Q: The target is the multimeric flavodoxin WrbA from Oscillospiraceae, and the binder is an 82-residue minibinder.

Target sequence: MAKRMLALLGSPRRSGMVSRMLDVAVQRAEKAGWEVVRFDLYELALLPCTGCMACRGGACCPLPDRLPPLRRELLRCDLCVLAAPVYFANVPGPVKTMFDRLAGSVMEDTSTFPRPLLKKEQRYLLLTACTTPSPFSWLCGQSRGALRAMKEFFGTAGMRKLGSVVFAGSRGKSALPDGVRRKILARMDRLLGGVRQGG

Starting design: QLERDVERYYGNPAALRFYLRRFRRFVREIPDDDDNADDAHREIYAFLSEALRRSGNRRLYRRFERITRQFHRKMERIRRRQ

Folding the sequences together gives this model.
């Protein structure tokens, strides 16, 4: 009955700026009475996909690690928030590993285009930080590349974007800037305000 | 900071041409579901408009203005879809 948020940390820095961005979204959801489940992808240490294709048709991947509880939460969440730094205009390795390991859970191969297995009522929010300052992070494609990689997974899964927030110039910061915090809250309010009204 | 970035590049036409090409690519690749482009553009505009103004290069400034118009047209189209 309660709305559910899956919170995914894809950063090796548990107390870094990316983790603090995720905390803003989590705290906002908790204040709205949502149930939040968190996974630290670096701590989870998922095994890499072996390409065995055993997960075709929506079956859970058979590798013996902690993917099944993450998979279960993804399939039933109302909102997934993924927070990850920009690494080489892309996501970090553990985030990509998660995407690979969940392929059979989020899409079904067909002879033409993959069929999504998740629902458009399931929303996703992307939070990322780039050490390169603005405007150069945008001009050089670093932030957009990471967002594109994350969007590719959730979009193929059939989820609908709630939004994205980029913190450019994150190197050496001691606190999350108020402007970044406000942007995260504004994206959350697109759903939490709509949930309150739609109810 | 903005002033340091402008000072670094305003006298370097090759760098300004490079960043104009990147700005055009940025505009072309704005996704239909974007929610970052207005903020990113504000910062790109602050840098390029001042660096190009300080450079005195009228031809590059006119190119910058064309790309800015393309940005506004694209953002209007995206807003209509939403």
């Amino acid at each position: 009955m309660a709305k559910r948020m899956l919170a995914l940390l894809g950063s090796p820095r548990r107390s870094g700026m990316v983790s603090r961005m995720l905390d803003v979204a989590v705290q906002r959801a908790e204040k709205a009475g949502w149930e939040v489940v968190r996974f630290d992808l670096y701590e989870l240490a998922l095994l890499p996909c072996t390409g065995c294709m055993a997960c075709r048709g929506g079956a859970c991947c058979p590798l013996p690690d902690r993917l099944p509880p993450l998979r279960r939460e993804l399939l039933r969440c109302d909102l997934c928030v993924l927070a990850a730094p920009v690494y080489f205009a892309n996501v970090p390795g553990p985030v990509k590993t998660m995407f690979d390991r969940l392929a059979g859970s989020v899409m079904e191969d067909t002879s033409t285009f993959p069929r999504p297995l998740l629902k458009k009522e399931q929303r996703y929010l992307l939070l990322t930080a780039c050490t390169t300052p603005s405007p150069f992070s945008w001009l050089c494609g670093q932030s957009r590349g990471a967002l594109r990689a994350m969007k590719e997974f959730f979009g193929t899964a059939g989820m609908r974007k709630l939004g994205s927030v980029v913190f450019a110039g994150s190197r050496g910061k001691s606190a999350l800037p108020d402007g970044v915090r406000r942007k995260i809250l504004a994206r959350m309010d697109r759903l939490l305000g709509g949930v309150r009204q739609g109810g | 900071q903005l002033e340091r970035d402008v000072e670094r590049y305003y006298g370097n036409p090759a760098a300004l041409r490079f960043y104009l090409r990147r700005f055009r690519r940025f505009v072309r690749e704005i996704p239909d579901d974007d929610d970052n482009a207005d903020d990113a553009h504000r910062e790109i505009y602050a840098f390029l408009s001042e660096a190009l103004r300080r450079s005195g290069n009228r031809r590059l400034y006119r190119r910058f203005e064309r790309i800015t118009r393309q940005f506004h047209r694209k953002m209007e189209r995206i807003r209509r879809r939403q």

How does this design sit on the target?

A: The structures here are computed rather than measured, so every effect on binding is a prediction. Three binder helices gather around a hydrophobic patch made of the target's Pro135, Phe136, Trp138 and Leu139. The acidic loop between the binder's second and third helices reaches a more polar area, including the target's Lys151, Ser164, Arg187 and Arg190. Each candidate is made from and compared with the baseline, the best design so far.

Q: What happens on changing alanine 40 to proline, in the binder's third helix?

A: This is predicted to be severely damaging. Both residues rest against the target's Trp138. Elsewhere, binder Phe47 loses touch with target Pro135, and binder Glu29 gains a backbone hydrogen bond to target Arg144. Proline lacks the amide hydrogen that a helix uses, so it may distort this segment.

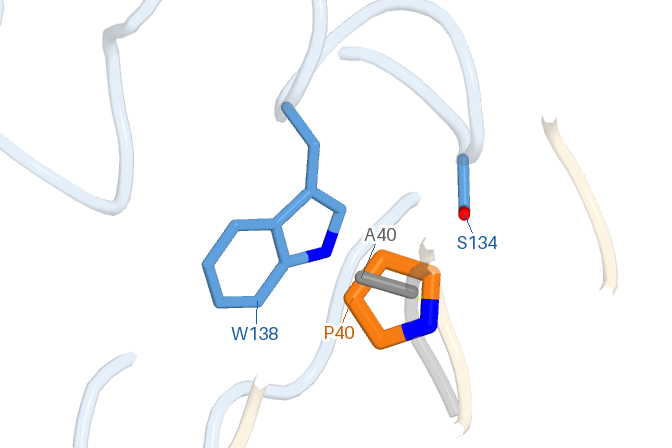
Alanine 40 to proline, with the old side chain in gray, the new one in orange, and the target's Ser134 and Trp138 in blue. Here and below, any dashes link polar atoms that lie close in one sampled model; the text goes by what most predictions agree on, which may be fewer bonds.

Q: And aspartate 35 to leucine, in the loop?

A: It scores far below the baseline. Asp35 forms salt bridges with the target's Arg187 and Arg190 and hydrogen bonds with its Ser164. Leucine's side chain can do neither, which probably explains the fall, although this candidate cannot be placed reliably on the target.

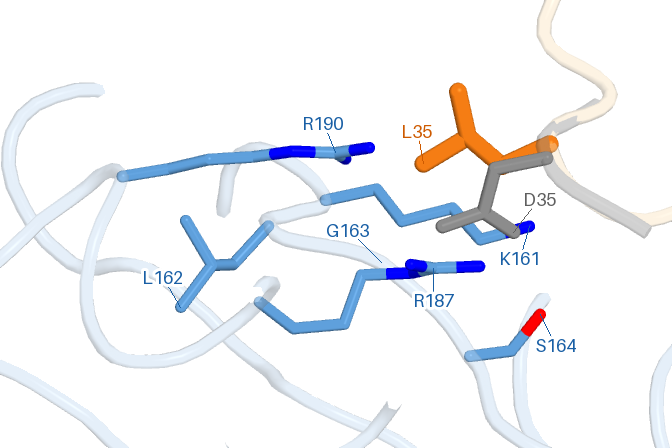
Aspartate 35 to leucine, with target residues including Ser164, Arg187 and Arg190.

Q: How about tyrosine 19 to phenylalanine, in the second helix?

A: That is predicted to be tolerated, with no clear gain, so Tyr19 stays. Either ring lies against the target's Phe136 and Leu139, suggesting that the hydroxyl adds little.

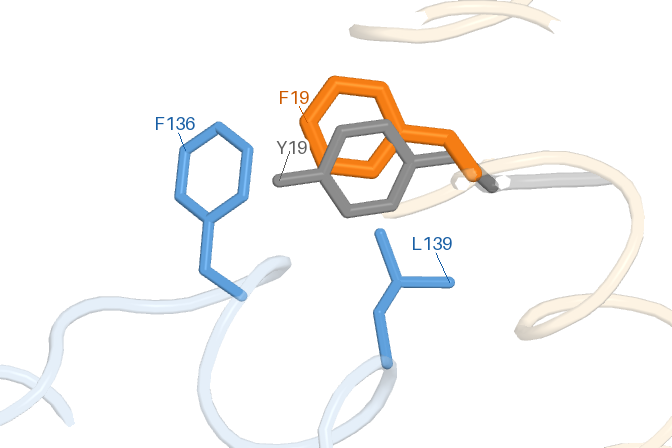
Tyrosine 19 to phenylalanine, beside the target's Phe136 and Leu139.

Q: What does alanine 40 to phenylalanine do?

A: It makes a much poorer predicted binder. Phe40 keeps the contact with target Trp138 and also reaches Val166, but binder Ile44 comes away from target Leu139. The ring may wedge apart surfaces that fit closely around alanine, so an added contact need not mean a better fit.

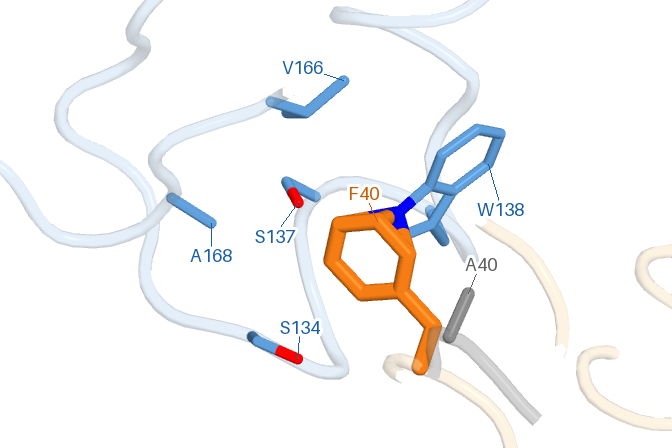
Alanine 40 to phenylalanine, with target residues including Trp138 and Val166.

Q: Suppose arginine 22 to valine, in the second helix, comes with aspartate 33 to tryptophan, in the loop?

A: The pair scores far below the baseline. Arg22 lies against target Leu139 and hydrogen bonds to its backbone, while Asp33 forms a salt bridge with target Lys151. The new side chains seem ill suited to those polar roles, but the candidate's position is uncertain and the blame cannot be divided.

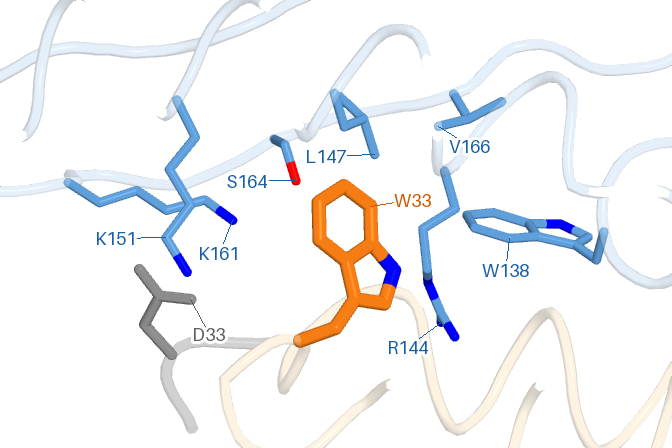
Aspartate 33 to tryptophan, laid onto the earlier design's pose, with target residues including Arg144, Lys151 and Lys161.

Q: And arginine 22 to lysine with aspartate 39 to glutamate, in the third helix?

A: Together they score level with the baseline and are not kept. Lys22 still touches target Leu139 but loses the hydrogen bond. Glu39 retains the salt bridge to target Lys183 and also leans on it, while binder Asn36 gains a hydrogen bond to the backbone of target Ser164. With both charges preserved, small gains and losses may cancel.

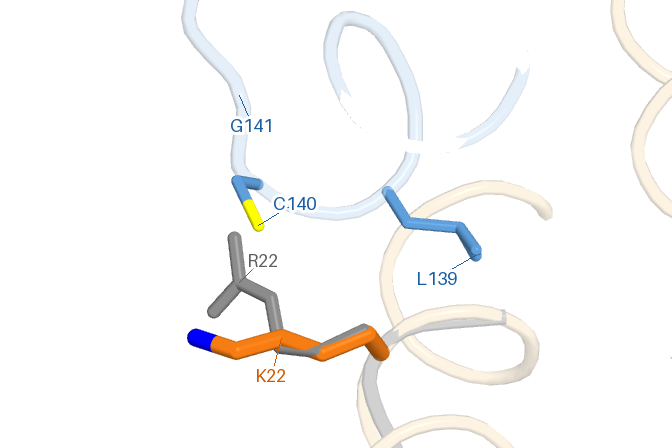
Arginine 22 to lysine, near the target's Leu139, Cys140 and Gly141.

Q: What about aspartate 35 to glutamine?

A: The change is predicted to be very damaging. Gln35 keeps a backbone hydrogen bond to target Arg187 and hydrogen bonds to Arg190, but the salt bridges go, as do the contacts with target Gly163 and Ser164. Taken with leucine, this suggests that polarity is not enough and the site favors a short, negative side chain.

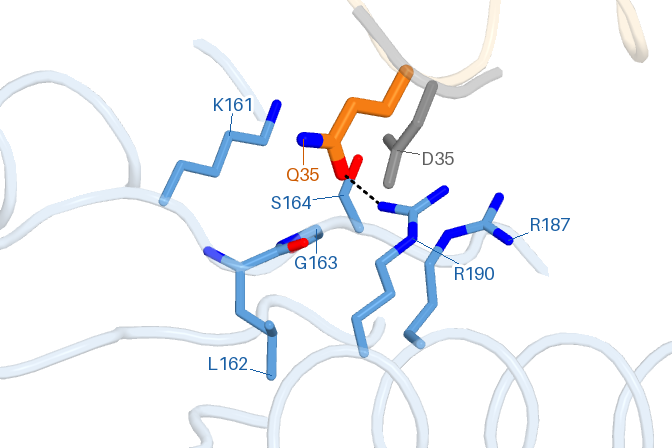
Aspartate 35 to glutamine, with target residues including Gly163, Ser164, Arg187 and Arg190.

Q: How does glutamate 43 to aspartate fare, in the third helix?

A: It gives a better predicted binder and becomes the baseline. Glu43 hydrogen bonds to target Ser134. Asp43 keeps that bond and also settles against Ser134 and Pro135. Being a methylene shorter, it plausibly allows a snugger fit with less flexibility to give up.

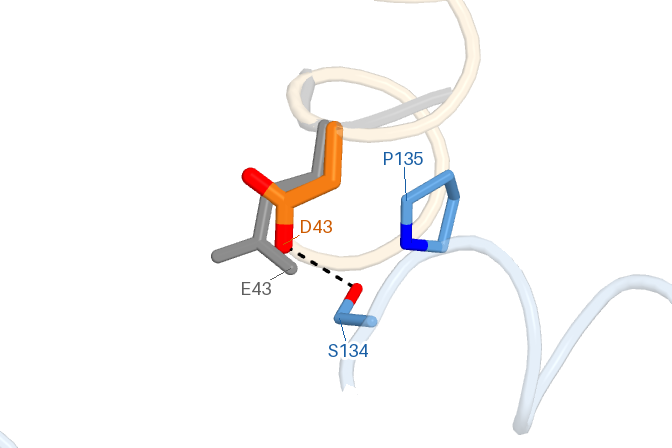
Glutamate 43 to aspartate, beside the target's Ser134 and Pro135.

Q: What follows from aspartate 39 to glutamine plus aspartate 43 to isoleucine?

A: That candidate scores far below the new baseline and has no dependable placement. Gln39 lacks the charge that pairs with target Lys183, and the Ile43 side chain cannot hydrogen bond to target Ser134. Either loss, or both, could be responsible.

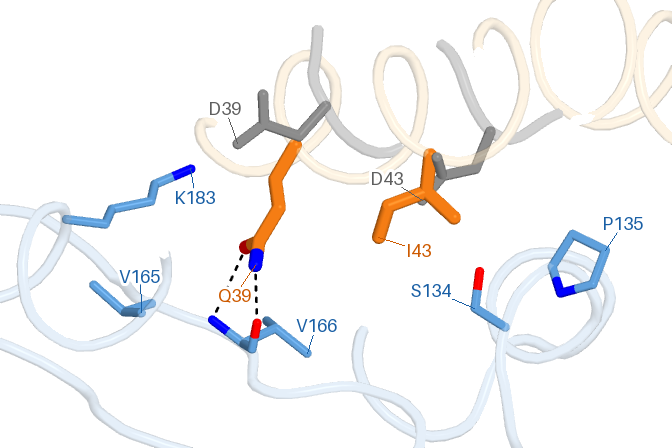
Aspartate 39 to glutamine and aspartate 43 to isoleucine, with target residues including Ser134, Pro135 and Lys183.

Q: And aspartate 5 to tryptophan, in the first helix?

A: This is predicted to be advantageous, and Trp5 joins Asp43 in the baseline. Asp5 touches only the target's Phe136, whereas Trp5 spreads across Pro133, Pro135 and Phe136. Proline and phenylalanine rings offer nonpolar faces, which probably suit a broad indole better than a small carboxylate.

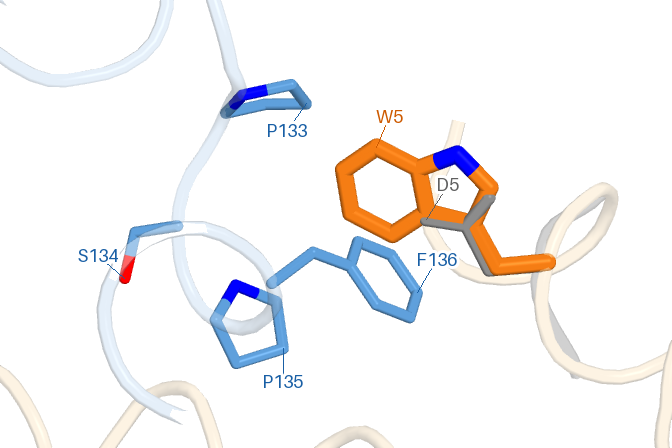
Aspartate 5 to tryptophan, with the target's Pro133, Ser134, Pro135 and Phe136.

Q: What about asparagine 36 to isoleucine, in the loop?

A: The result is a poorer predicted binder. Ile36 still touches the target's Trp138 and Ser164 but gives up asparagine's hydrogen bond to that serine. This loss seems to outweigh a new salt bridge from binder Asp35 to target Lys161 and the separation of binder Arg42 from the similarly charged target Lys183.

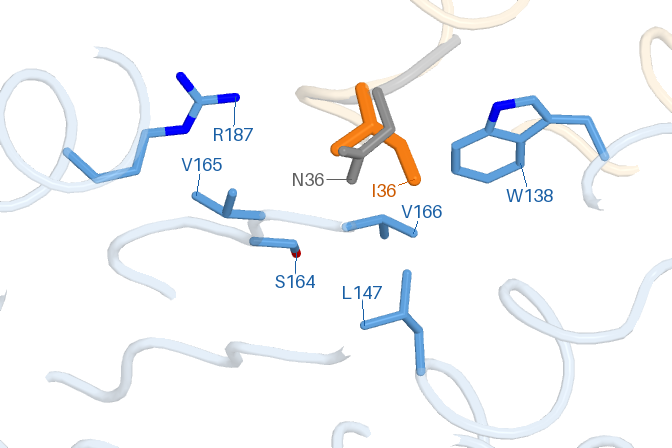
Asparagine 36 to isoleucine, with target residues including Trp138 and Ser164.

Q: How does phenylalanine 26 to tryptophan compare, in the second helix?

A: It scores about the same, and Phe26 stays. Both residues rest on the target's Trp138 and Arg144 and make a backbone hydrogen bond to that arginine. The larger ring finds no new partner.

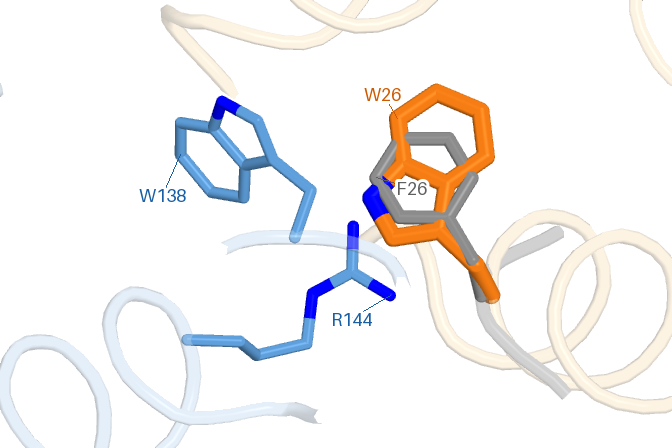
Phenylalanine 26 to tryptophan, beside the target's Trp138 and Arg144.

Q: And tryptophan 5 to arginine?

A: This candidate is a far poorer predicted binder. Arg5 still meets the target's Pro133 and Phe136 and adds a hydrogen bond to the backbone of Ser134, but it loses Pro135. That bond apparently cannot make up for replacing an aromatic face with a charge on a nonpolar patch.

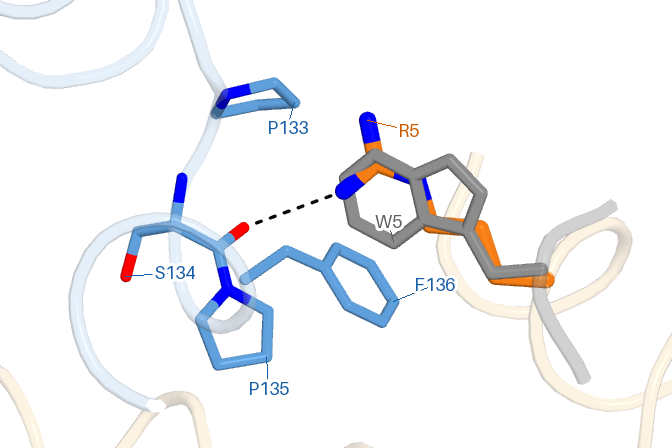
Tryptophan 5 to arginine, with the target's Pro133, Ser134, Pro135 and Phe136.

Q: What does tyrosine 19 to isoleucine do?

A: It is predicted to be tolerated, leaving the baseline as it is. Ile19 loses target Phe136 and only grazes Leu139, while binder Arg22 gains a hydrogen bond to the backbone of target Cys140. Either that bond compensates, or the ring at position 19 matters less than its contacts suggest.

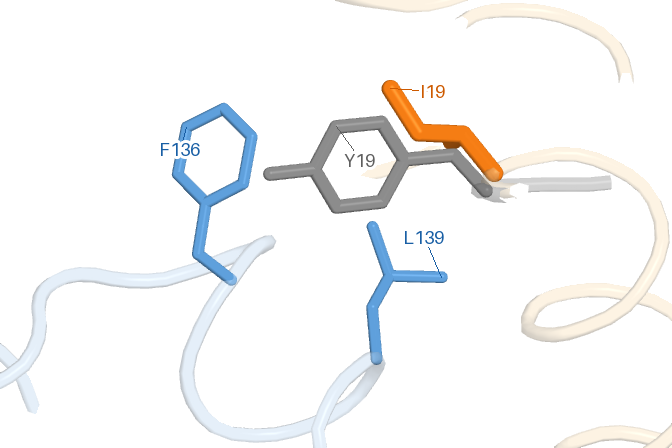
Tyrosine 19 to isoleucine, near the target's Phe136 and Leu139.

Q: Suppose asparagine 36 to serine comes with phenylalanine 47 to tyrosine, in the third helix?

A: The combination is predicted to be strongly damaging. Ser36 keeps target Trp138 but loses the hydrogen bond to Ser164, while Tyr47 covers target Pro135 and Phe136 as phenylalanine does. Binder Asp35 gains a salt bridge to target Lys161, but the first helix loses contacts: Trp5 with target Pro133 and Pro135, and Tyr9 with target Phe136. Neither change can be singled out.

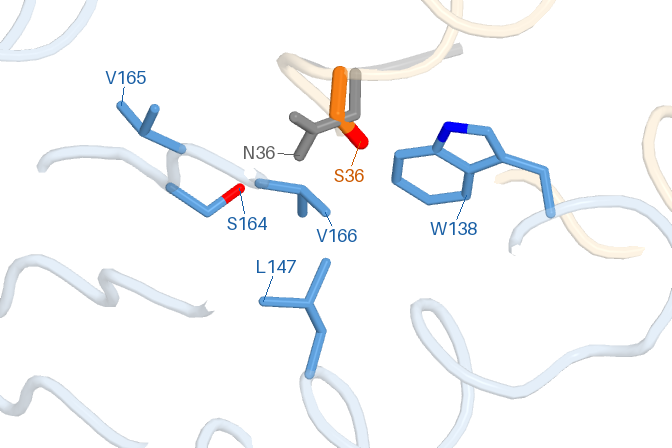
Asparagine 36 to serine, with target residues including Trp138 and Ser164.

Q: What about phenylalanine 18 to tryptophan with tyrosine 19 to phenylalanine, both in the second helix?

A: The pair scores above the baseline, and both are carried forward. Phe18 has no consistent target contact, while Trp18 brushes the target's Leu139 and Cys140. Phe19 keeps tyrosine's contacts with target Phe136 and Leu139, and binder Asp33 stops resting against target Lys151. Phe19 alone is neutral in the starting design, which hints at a role for Trp18, but Trp18 is never tried alone and such light contacts do not fully explain the gain.

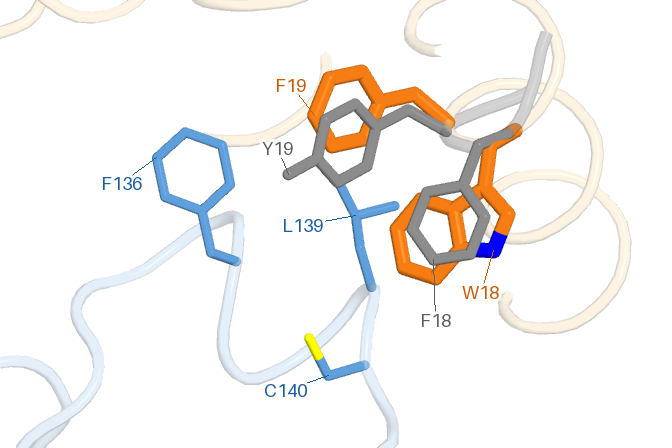
Phenylalanine 18 to tryptophan and tyrosine 19 to phenylalanine, with the target's Phe136, Leu139 and Cys140.

Q: How does tryptophan 5 to asparagine fare?

A: It scores below the baseline. Asn5 reaches only the target's Phe136, giving up Pro133 and Pro135. A small polar side chain probably cannot span the surface that the indole covers.

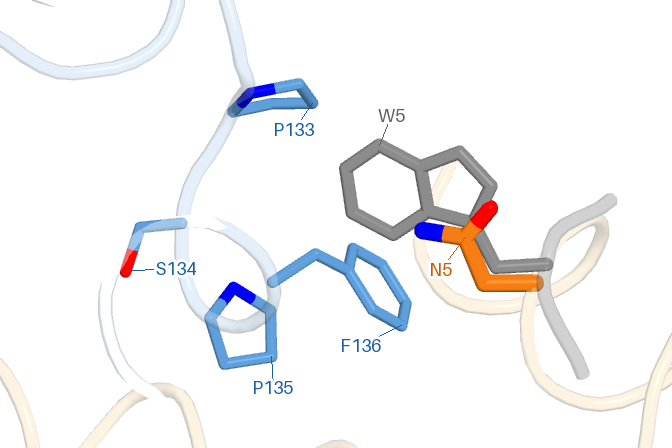
Tryptophan 5 to asparagine, with the target's Pro133, Ser134, Pro135 and Phe136.

Q: And tryptophan 5 to aspartate, the starting residue?

A: The reversal is predicted to be damaging, so Trp5 stays. Asp5 likewise keeps target Phe136 and loses the prolines. Since neutral asparagine also falls short, lost coverage is a likelier cause than charge alone.

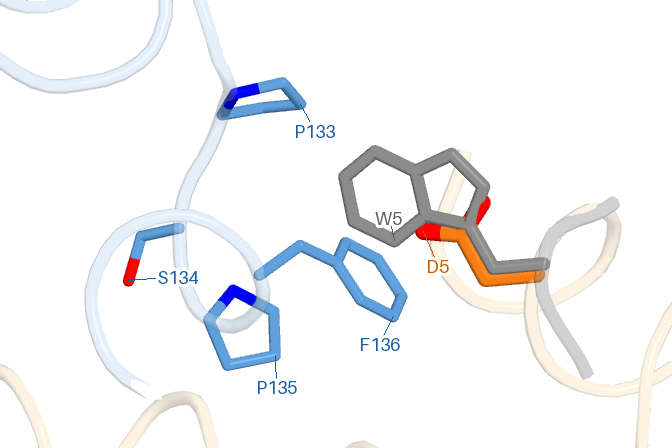
Tryptophan 5 to aspartate, with the target's Pro133, Ser134, Pro135 and Phe136.

Q: Which design is best overall?

A: It combines aspartate 5 to tryptophan, phenylalanine 18 to tryptophan, tyrosine 19 to phenylalanine and glutamate 43 to aspartate. It is a far better predicted binder than the starting design, and its interface is modeled with confidence.

Final design: QLERWVERYYGNPAALRWFLRRFRRFVREIPDDDDNADDAHRDIYAFLSEALRRSGNRRLYRRFERITRQFHRKMERIRRRQ

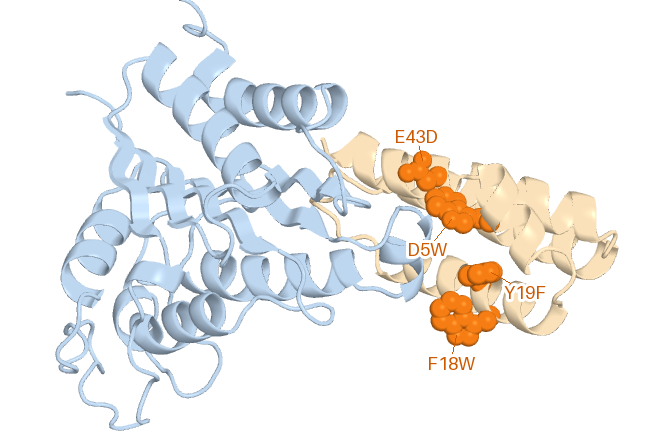
The whole final complex, with the target in pale blue, the binder in pale orange, and side chains that differ from the start as orange spheres.

Q: So what does this target want from a binder?

A: The predictions favor broad nonpolar cover for the target's Pro133, Pro135, Phe136, Trp138 and Leu139. The binder's Trp5 is the clearest case, alongside Tyr9, Phe26, Ile44 and Phe47. Position 26 accepts either large aromatic tried, position 19 accepts tyrosine, phenylalanine or isoleucine, and Trp18 with Phe19 is favored as a pair. Where the third helix lies close, short side chains do best: alanine at 40 and aspartate at 43.

On the polar side, they favor binder Asp35 facing the target's Ser164, Arg187 and Arg190, with Asn36 hydrogen bonding to the same serine. Binder acids at 33 and 39 meet target lysines, and a long basic residue at 22 lies along target Leu139, though the evidence for these three comes only from paired changes.

The predictions argue against proline or bulk at binder position 40, small polar or charged residues at 5, removing the charge at 35, and giving up the loop's hydrogen bonds for hydrophobic contact.